The target is a DUF2442 domain-containing protein from Xanthomonadales.

Target sequence: MKLQLHGQRLRFRIDEAELARLLDGQTLADQTRLGPVQLHERRLHLHDGTTAALDWKDGNLALTLPRTAIEDYVTGLPRRDALRFVLGEGEAALHLDFDVDVRDSMRTRRPQAALQP

Starting minibinder, the first template: HIPPSPIELLAQREIRKTRRWMRQHGIRNRRVKRNLRRAVRAHRRFEAARQAGDRVSDRELARQRQGAMKAYVALSSYIRKNPPRILAGDND

The two are predicted to dock like this:
């Protein structure tokens, strides 16, 4: 699970194995040790609600995404832009991007772009 | 020789779980049967496309993967919306 943060834009990128676990109802987790005693965790799971939610406390990040939004997104792979959510309003709104790295399809790398009509 | 996709393994697991679950709970609902048949058929087409290797284009392989994902989502979504106690009471 890869996370990128730039200003008010946060991007989550997962691979197909992680996507399969996520759709199977598992919580994805990634951990970073900061010094000898600090452990920081990033979690992602799906819920049956309609909104995205983010909790970020004490270096621990928990992202909850709507299952239906993820299901709709994945039926369009590998061709689609990132799935986007907006949390909050105005200048302080956080823009969440979610996408799937289709590395297995990209490994064959015969230009899918060249095949686009 | 395209390696198995984790998504394909997810679909296989869902098909096996659905079959076992229908047997255990006596579920014969026509809509469950239809979604299951569609998932099995789409999974088999995707599997066959992968086994064909370079005899199928990357575009055709991607189309079959997309079909398998759509069928998995339809089956999985229907079962989540209709828990076993409800489906067991609604036999066709």

All structures and binding outcomes here are computed predictions, not measurements.

## Step 1: S5P

The binder's loop residue S5 grazes target E16. What does S5P do to predicted affinity?

It lowers it, so the template stays. Proline rests against target S105, but losing serine's hydroxyl or flexibility may outweigh that contact.

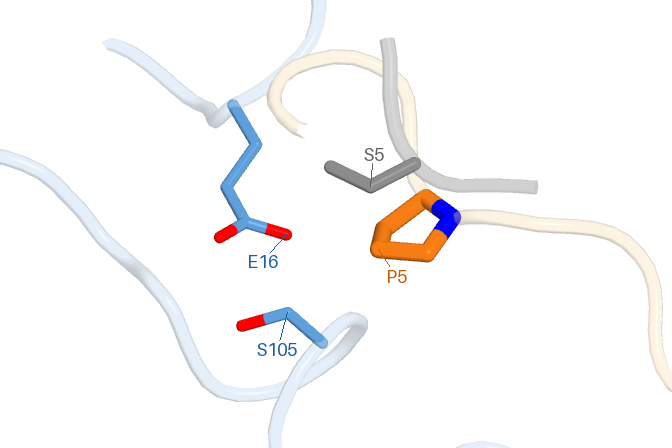
S5P near target E16 and S105, with the old side chain gray, the new one orange and target residues blue. Throughout, dashed lines are the polar contacts of just the one model drawn; a bond that most other predictions lack is treated as absent in the text.

## Step 2: A11P and A39L

Neither A11 in binder helix 1 nor A39 in helix 2 has a lasting target contact. With both A11P and A39L, is predicted binding stronger or weaker?

Neither; it is about equal, and the pair is not kept. Both positions remain off the interface. The binder resettles, its S5 hydrogen-bonding to target E16 and its K17 pairing with target D24, while its L10 leaves target L23 and D24. These changes may cancel.

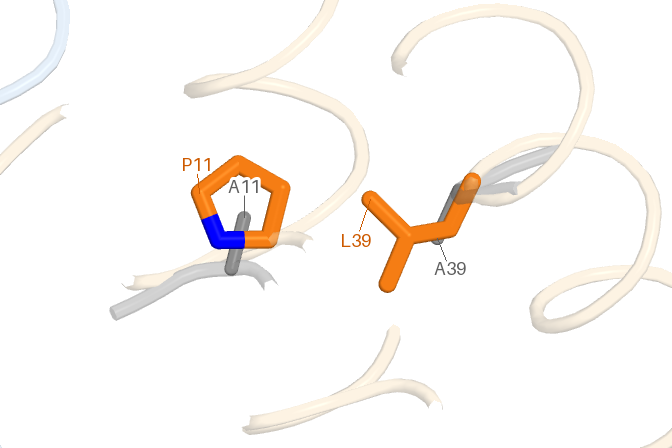
A11P and A39L, with the old binder laid onto the new pose and no target residue close enough to draw.

## Step 3: R80M

R80, in binder helix 3, forms a salt bridge with target E71 and lies against the like-charged target R67. After R80M, is the binder expected to bind more or less avidly?

Far less avidly, it seems. Methionine still meets R67 but cannot pair with E71, suggesting that the salt bridge is worth more than relief from repulsion.

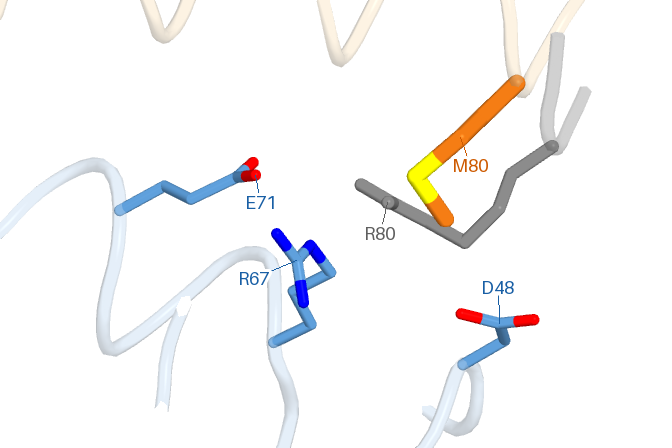
R80M with target D48, R67 and E71.

## Step 4: R13G

R13, in binder helix 1, makes a salt bridge to target D24. With R13G, would modelled binding suffer?

Yes, it would. The bridge disappears and the binder moves: its S5 and I7 hydrogen-bond to D24, but its P6 leaves target E16 and A17, and its L10 leaves target A20. The lost charge probably matters, and glycine may also loosen the helix.

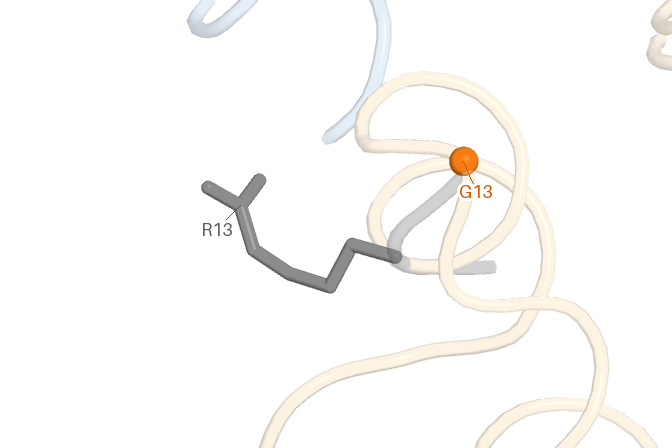
R13G, with the old binder superposed on the new pose and no target residue near enough to show.

## Step 5: Q66L

Q66, in binder helix 3, hydrogen-bonds to the backbone of target T75. Is Q66L predicted to be affinity-enhancing, affinity-reducing or neutral?

Affinity-reducing. Leucine meets target L77 and P78 in an altered pose, and binder P6 loses target E16. Nonpolar contact apparently cannot replace glutamine's bond to the backbone.

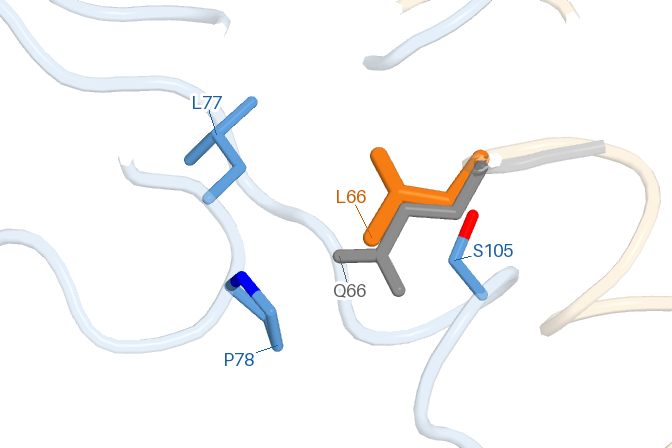
Q66L with target L77, P78 and S105, the old binder overlaid on the new pose.

## Step 6: R13Y

The template still pairs its R13 with target D24. Can R13Y be regarded as beneficial for predicted binding?

No, it is detrimental. Tyrosine finds no stable partner. Since a large neutral residue and a tiny one both fall short, positive charge is probably what counts here.

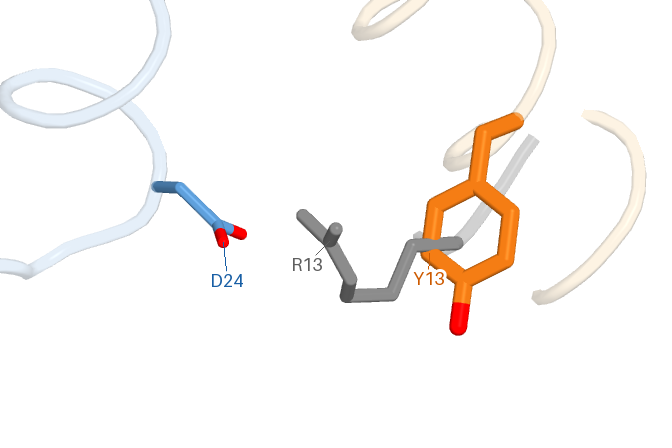
R13Y with target D24.

## Step 7: L10I and D58A

L10, in binder helix 1, nestles against target A20, L23 and D24, while D58 in helix 3 has no consistent partner. What do L10I and D58A together do to computed affinity?

Nothing meaningful, and neither is kept. Isoleucine retains only A20, and alanine brushes target M106. Binder S5, I7 and F46 gain contact with target S105, perhaps offsetting the lost packing.

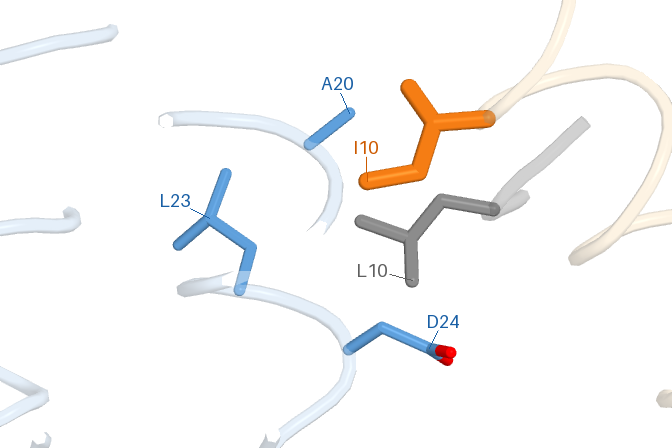
L10I with target A20, L23 and D24.

## Step 8: L10I

Binder L10 again starts against target A20, L23 and D24. With L10I alone, is predicted binding stronger or weaker?

Weaker, despite new contacts with target D104, S105 and R107 elsewhere. Isoleucine, which branches closer to the backbone, again reaches only A20, so leucine's shape seems to fit better. The comparison suggests that D58A compensates in step 7.

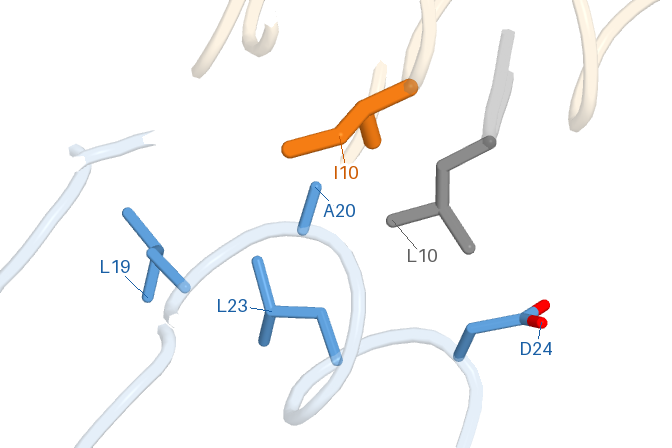
L10I with target L19, A20, L23 and D24.

## Step 9: R80W

Binder R80 sits beside target R67 and pairs with target E71. After R80W, does the modelled binder bind more or less avidly?

Less avidly, it seems. Tryptophan holds neither residue, and gains elsewhere at target S105 and R107 do not make up the difference. As with methionine, the missing salt bridge is the likely cause.

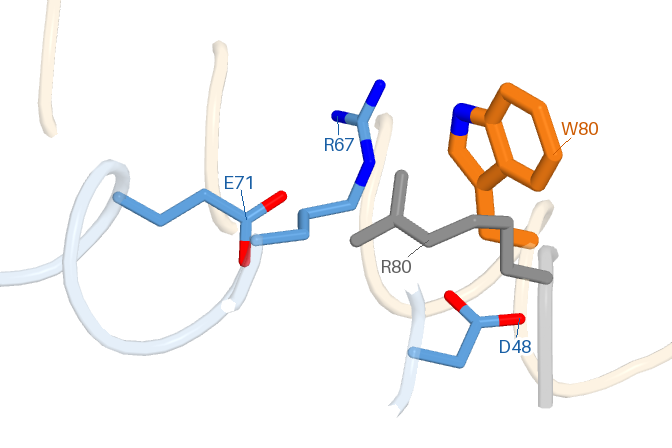
R80W with target D48, R67 and E71.

## Step 10: I2V

I2, in the binder's opening loop, only skims target R107. With I2V, would predicted binding suffer?

No, it would actually improve, and this variant becomes the template. Valine lies against target T108. Binder S5 meets target S105 and binder R50 hydrogen-bonds to that residue's backbone, though binder L10 loses target D24. The smaller side chain may let this region settle closer.

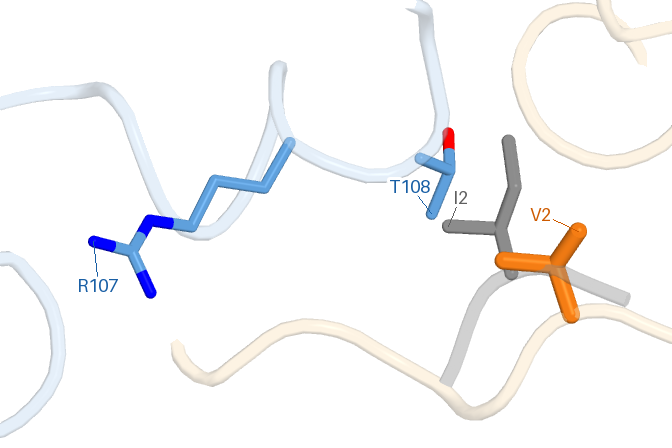
I2V with target R107 and T108.

## Step 11: P6L and K70R

P6, in binder helix 1, rests on target E16 and A17, and K70 in helix 3 rests on target T75. Do the predictions class P6L with K70R as affinity-enhancing, affinity-reducing or neutral?

Strongly affinity-reducing. No reliable bound arrangement emerges, so contacts cannot explain the loss, and neither replacement can be blamed alone.

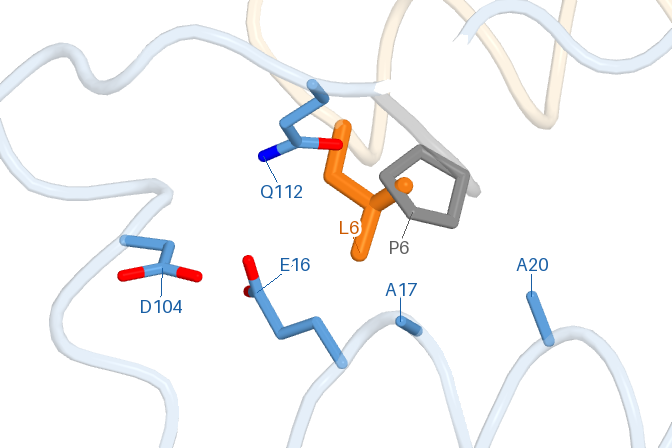
P6L with target E16, A17, A20, D104 and Q112.

## Step 12: F46T

F46, in binder helix 2, leans on target S105. Can F46T be considered beneficial for modelled engagement of the target?

No, it is detrimental. Threonine loses the contact, binder S5 and R50 also let go of S105, and binder L61 leaves target M106. Despite gains around target L19, L23 and D24, the ring seems needed to support its neighbours.

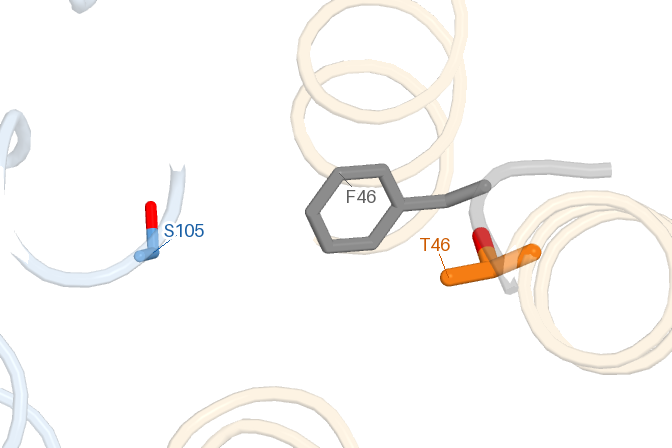
F46T with target S105.

## Step 13: Q66T

In this template, binder Q66 hydrogen-bonds to the backbone of target G76. What does Q66T do to expected affinity?

It lowers it. Threonine touches target L77 instead, and the binder repositions, its S5 and R50 losing target S105. Threonine is polar but probably too short to make the backbone bond, which leucine also lacks.

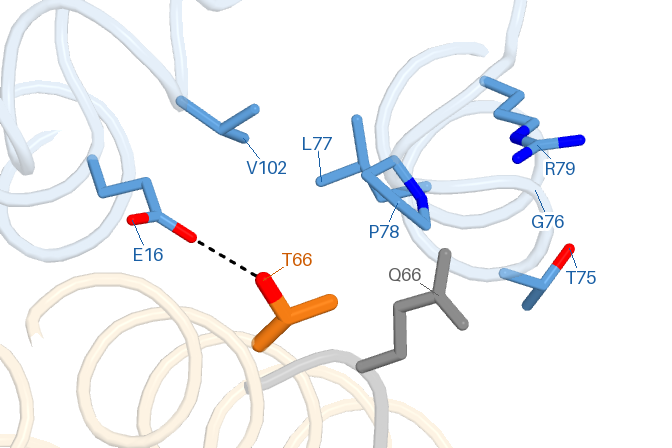
Q66T with nearby target residues, including T75, G76, L77 and P78.

## Step 14: S5Y and R65Q

Binder S5 touches target S105. R65, in helix 3, forms a salt bridge with target E16, contacts target V102 and hydrogen-bonds to S105. With S5Y and R65Q, is predicted binding stronger or weaker?

Much weaker. Tyrosine keeps the S105 contact, but glutamine merely grazes target L77 and P78, and binder R50 and L61 lose their holds on target S105 and M106. Giving up arginine's contacts is a plausible cause, though the replacements are not separated.

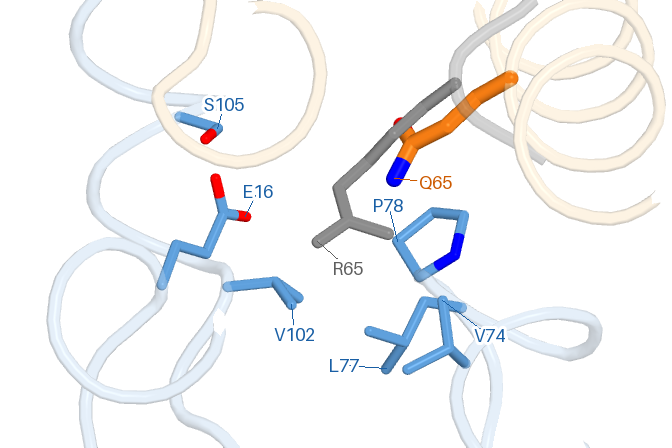
R65Q with target E16, V74, L77, P78, V102 and S105.

## Step 15: D54R

The binder's loop residue D54 makes no persistent target contact. After D54R, is the binder predicted to bind more or less avidly?

More avidly, it seems, and D54R joins I2V in the template. Arginine only brushes target R107, so the contacts do not explain the gain.

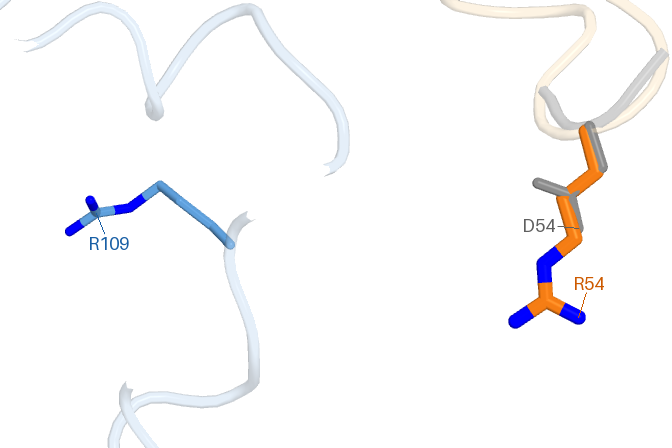
D54R with target R109.

## Step 16: D58T and R80N

Binder D58 now forms a salt bridge with target R107, while binder R80 pairs with target D48 and E71 beside R67. With D58T and R80N, would computed binding suffer?

Yes, severely. Neither new residue holds the target. The binder is displaced, its K17 losing target D24 and its R50 losing target S105. Removing salt bridges at both ends of helix 3 probably does the damage, in unknown shares.

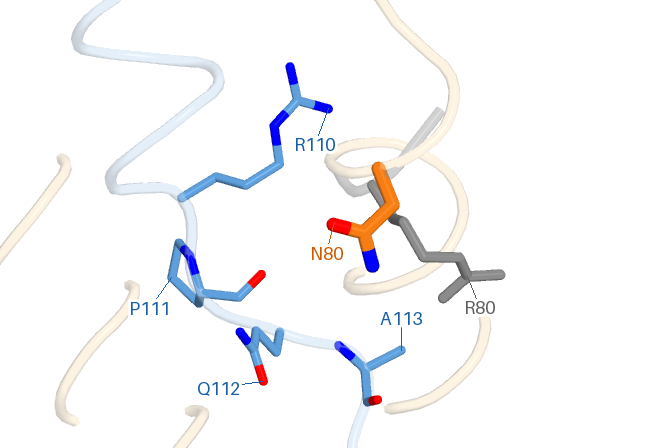
R80N with target R110, P111, Q112 and A113, the old binder overlaid on the new pose.

## Step 17: R65Y and S77R

Binder R65 pairs with target E16 and contacts target V102, S105 and M106. Further along helix 3, S77 hardly reaches target E71. Is R65Y with S77R predicted to be affinity-enhancing, affinity-reducing or neutral?

Affinity-enhancing, and both enter the template. Tyrosine hydrogen-bonds to E16 and fits among target L77, P78, V102, S105 and M106. The new arginine forms salt bridges with target E71 and D72 and bonds to the backbone of target T68. A ring filling a largely nonpolar site and a cation meeting an acidic patch could each help, but neither is tested alone.

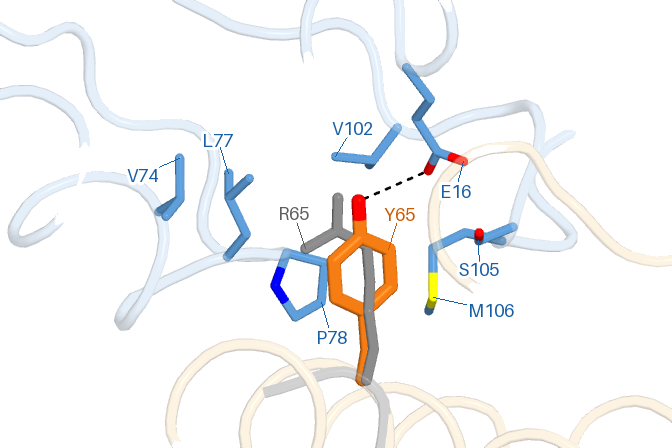
R65Y with target E16, V74, L77, P78, V102, S105 and M106.

## Step 18: G53E

The binder's loop residue G53 hydrogen-bonds through its backbone to target R107. Can G53E be regarded as beneficial for predicted binding?

No, it is inconsequential and is not kept. Glutamate just skims target R110, and the R107 bond goes. New bonds from binder R50 to the backbone of target T108 and R110 may balance that loss.

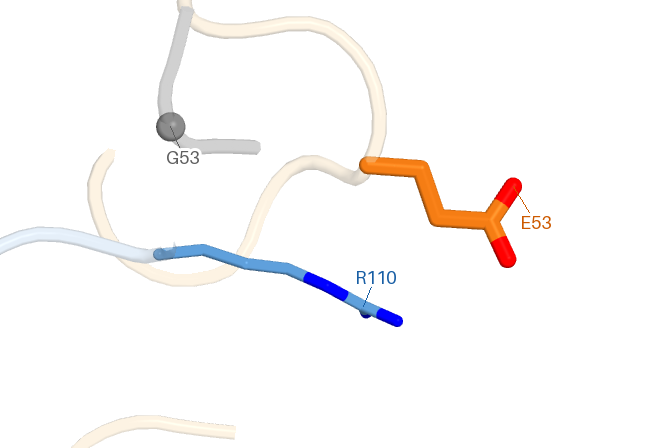
G53E with target R110, the old binder superposed on the new pose.

## Step 19: F46V

Binder F46 now makes only glancing contact with target S105. What does F46V do to predicted affinity?

It lowers it sharply. Valine does not engage the target, binder R50 loses its bond to the backbone of target D104, and binder Y65 loses target E16. As with threonine, a smaller side chain seems to leave nearby interface residues unsupported.

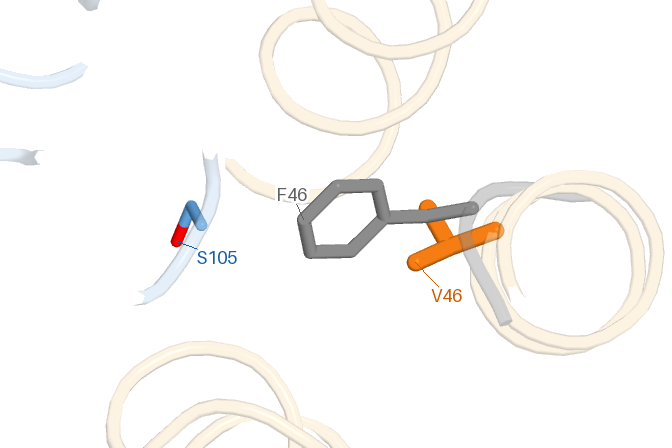
F46V with target S105.

## What the target wants

The best design is the template from step 17, carrying I2V, D54R, R65Y and S77R. It is predicted to bind far better than the starting design.

Final sequence: HVPPSPIELLAQREIRKTRRWMRQHGIRNRRVKRNLRRAVRAHRRFEAARQAGRRVSDRELARQYQGAMKAYVALSRYIRKNPPRILAGDND

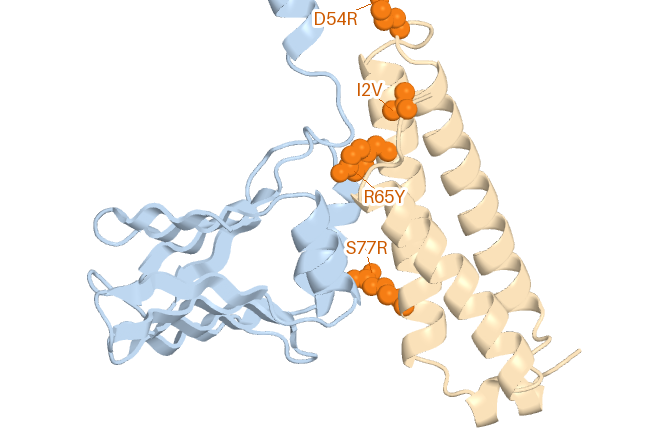
The whole final complex, with the target pale blue, the binder pale orange and side chains that differ from the start as orange spheres.

The predictions favor an interface carried mainly by binder helix 3. Arginines at 77 and 80 suit the target's acidic E71 and D72 patch, and aspartate at 58 pairs with target R107. Glutamine at 66 reaches the target backbone, while binder M69, K70 and V73 cover target E71, V74 and T75. Tyrosine at 65 combines broad packing with a bond to target E16, although its benefit is seen only together with S77R.

On binder helix 1, the predictions favor leucine at 10 against target A20 and L23, and arginine at 13, which pairs with target D24 in the starting design. Binder P6 covers target E16 and A17. Toward the target's D104 to T108 stretch, they favor valine at binder position 2, serine at 5 and phenylalanine at 46, whose role appears largely indirect. Arginine at 54 helps for reasons that remain unclear.

The predictions argue against neutralizing binder R13 or R80, shortening Q66, shrinking F46, or placing proline at 5 or isoleucine alone at 10. They also disfavor P6L with K70R, and S5Y with R65Q. New contacts elsewhere often fail to repay a lost salt bridge or backbone hydrogen bond.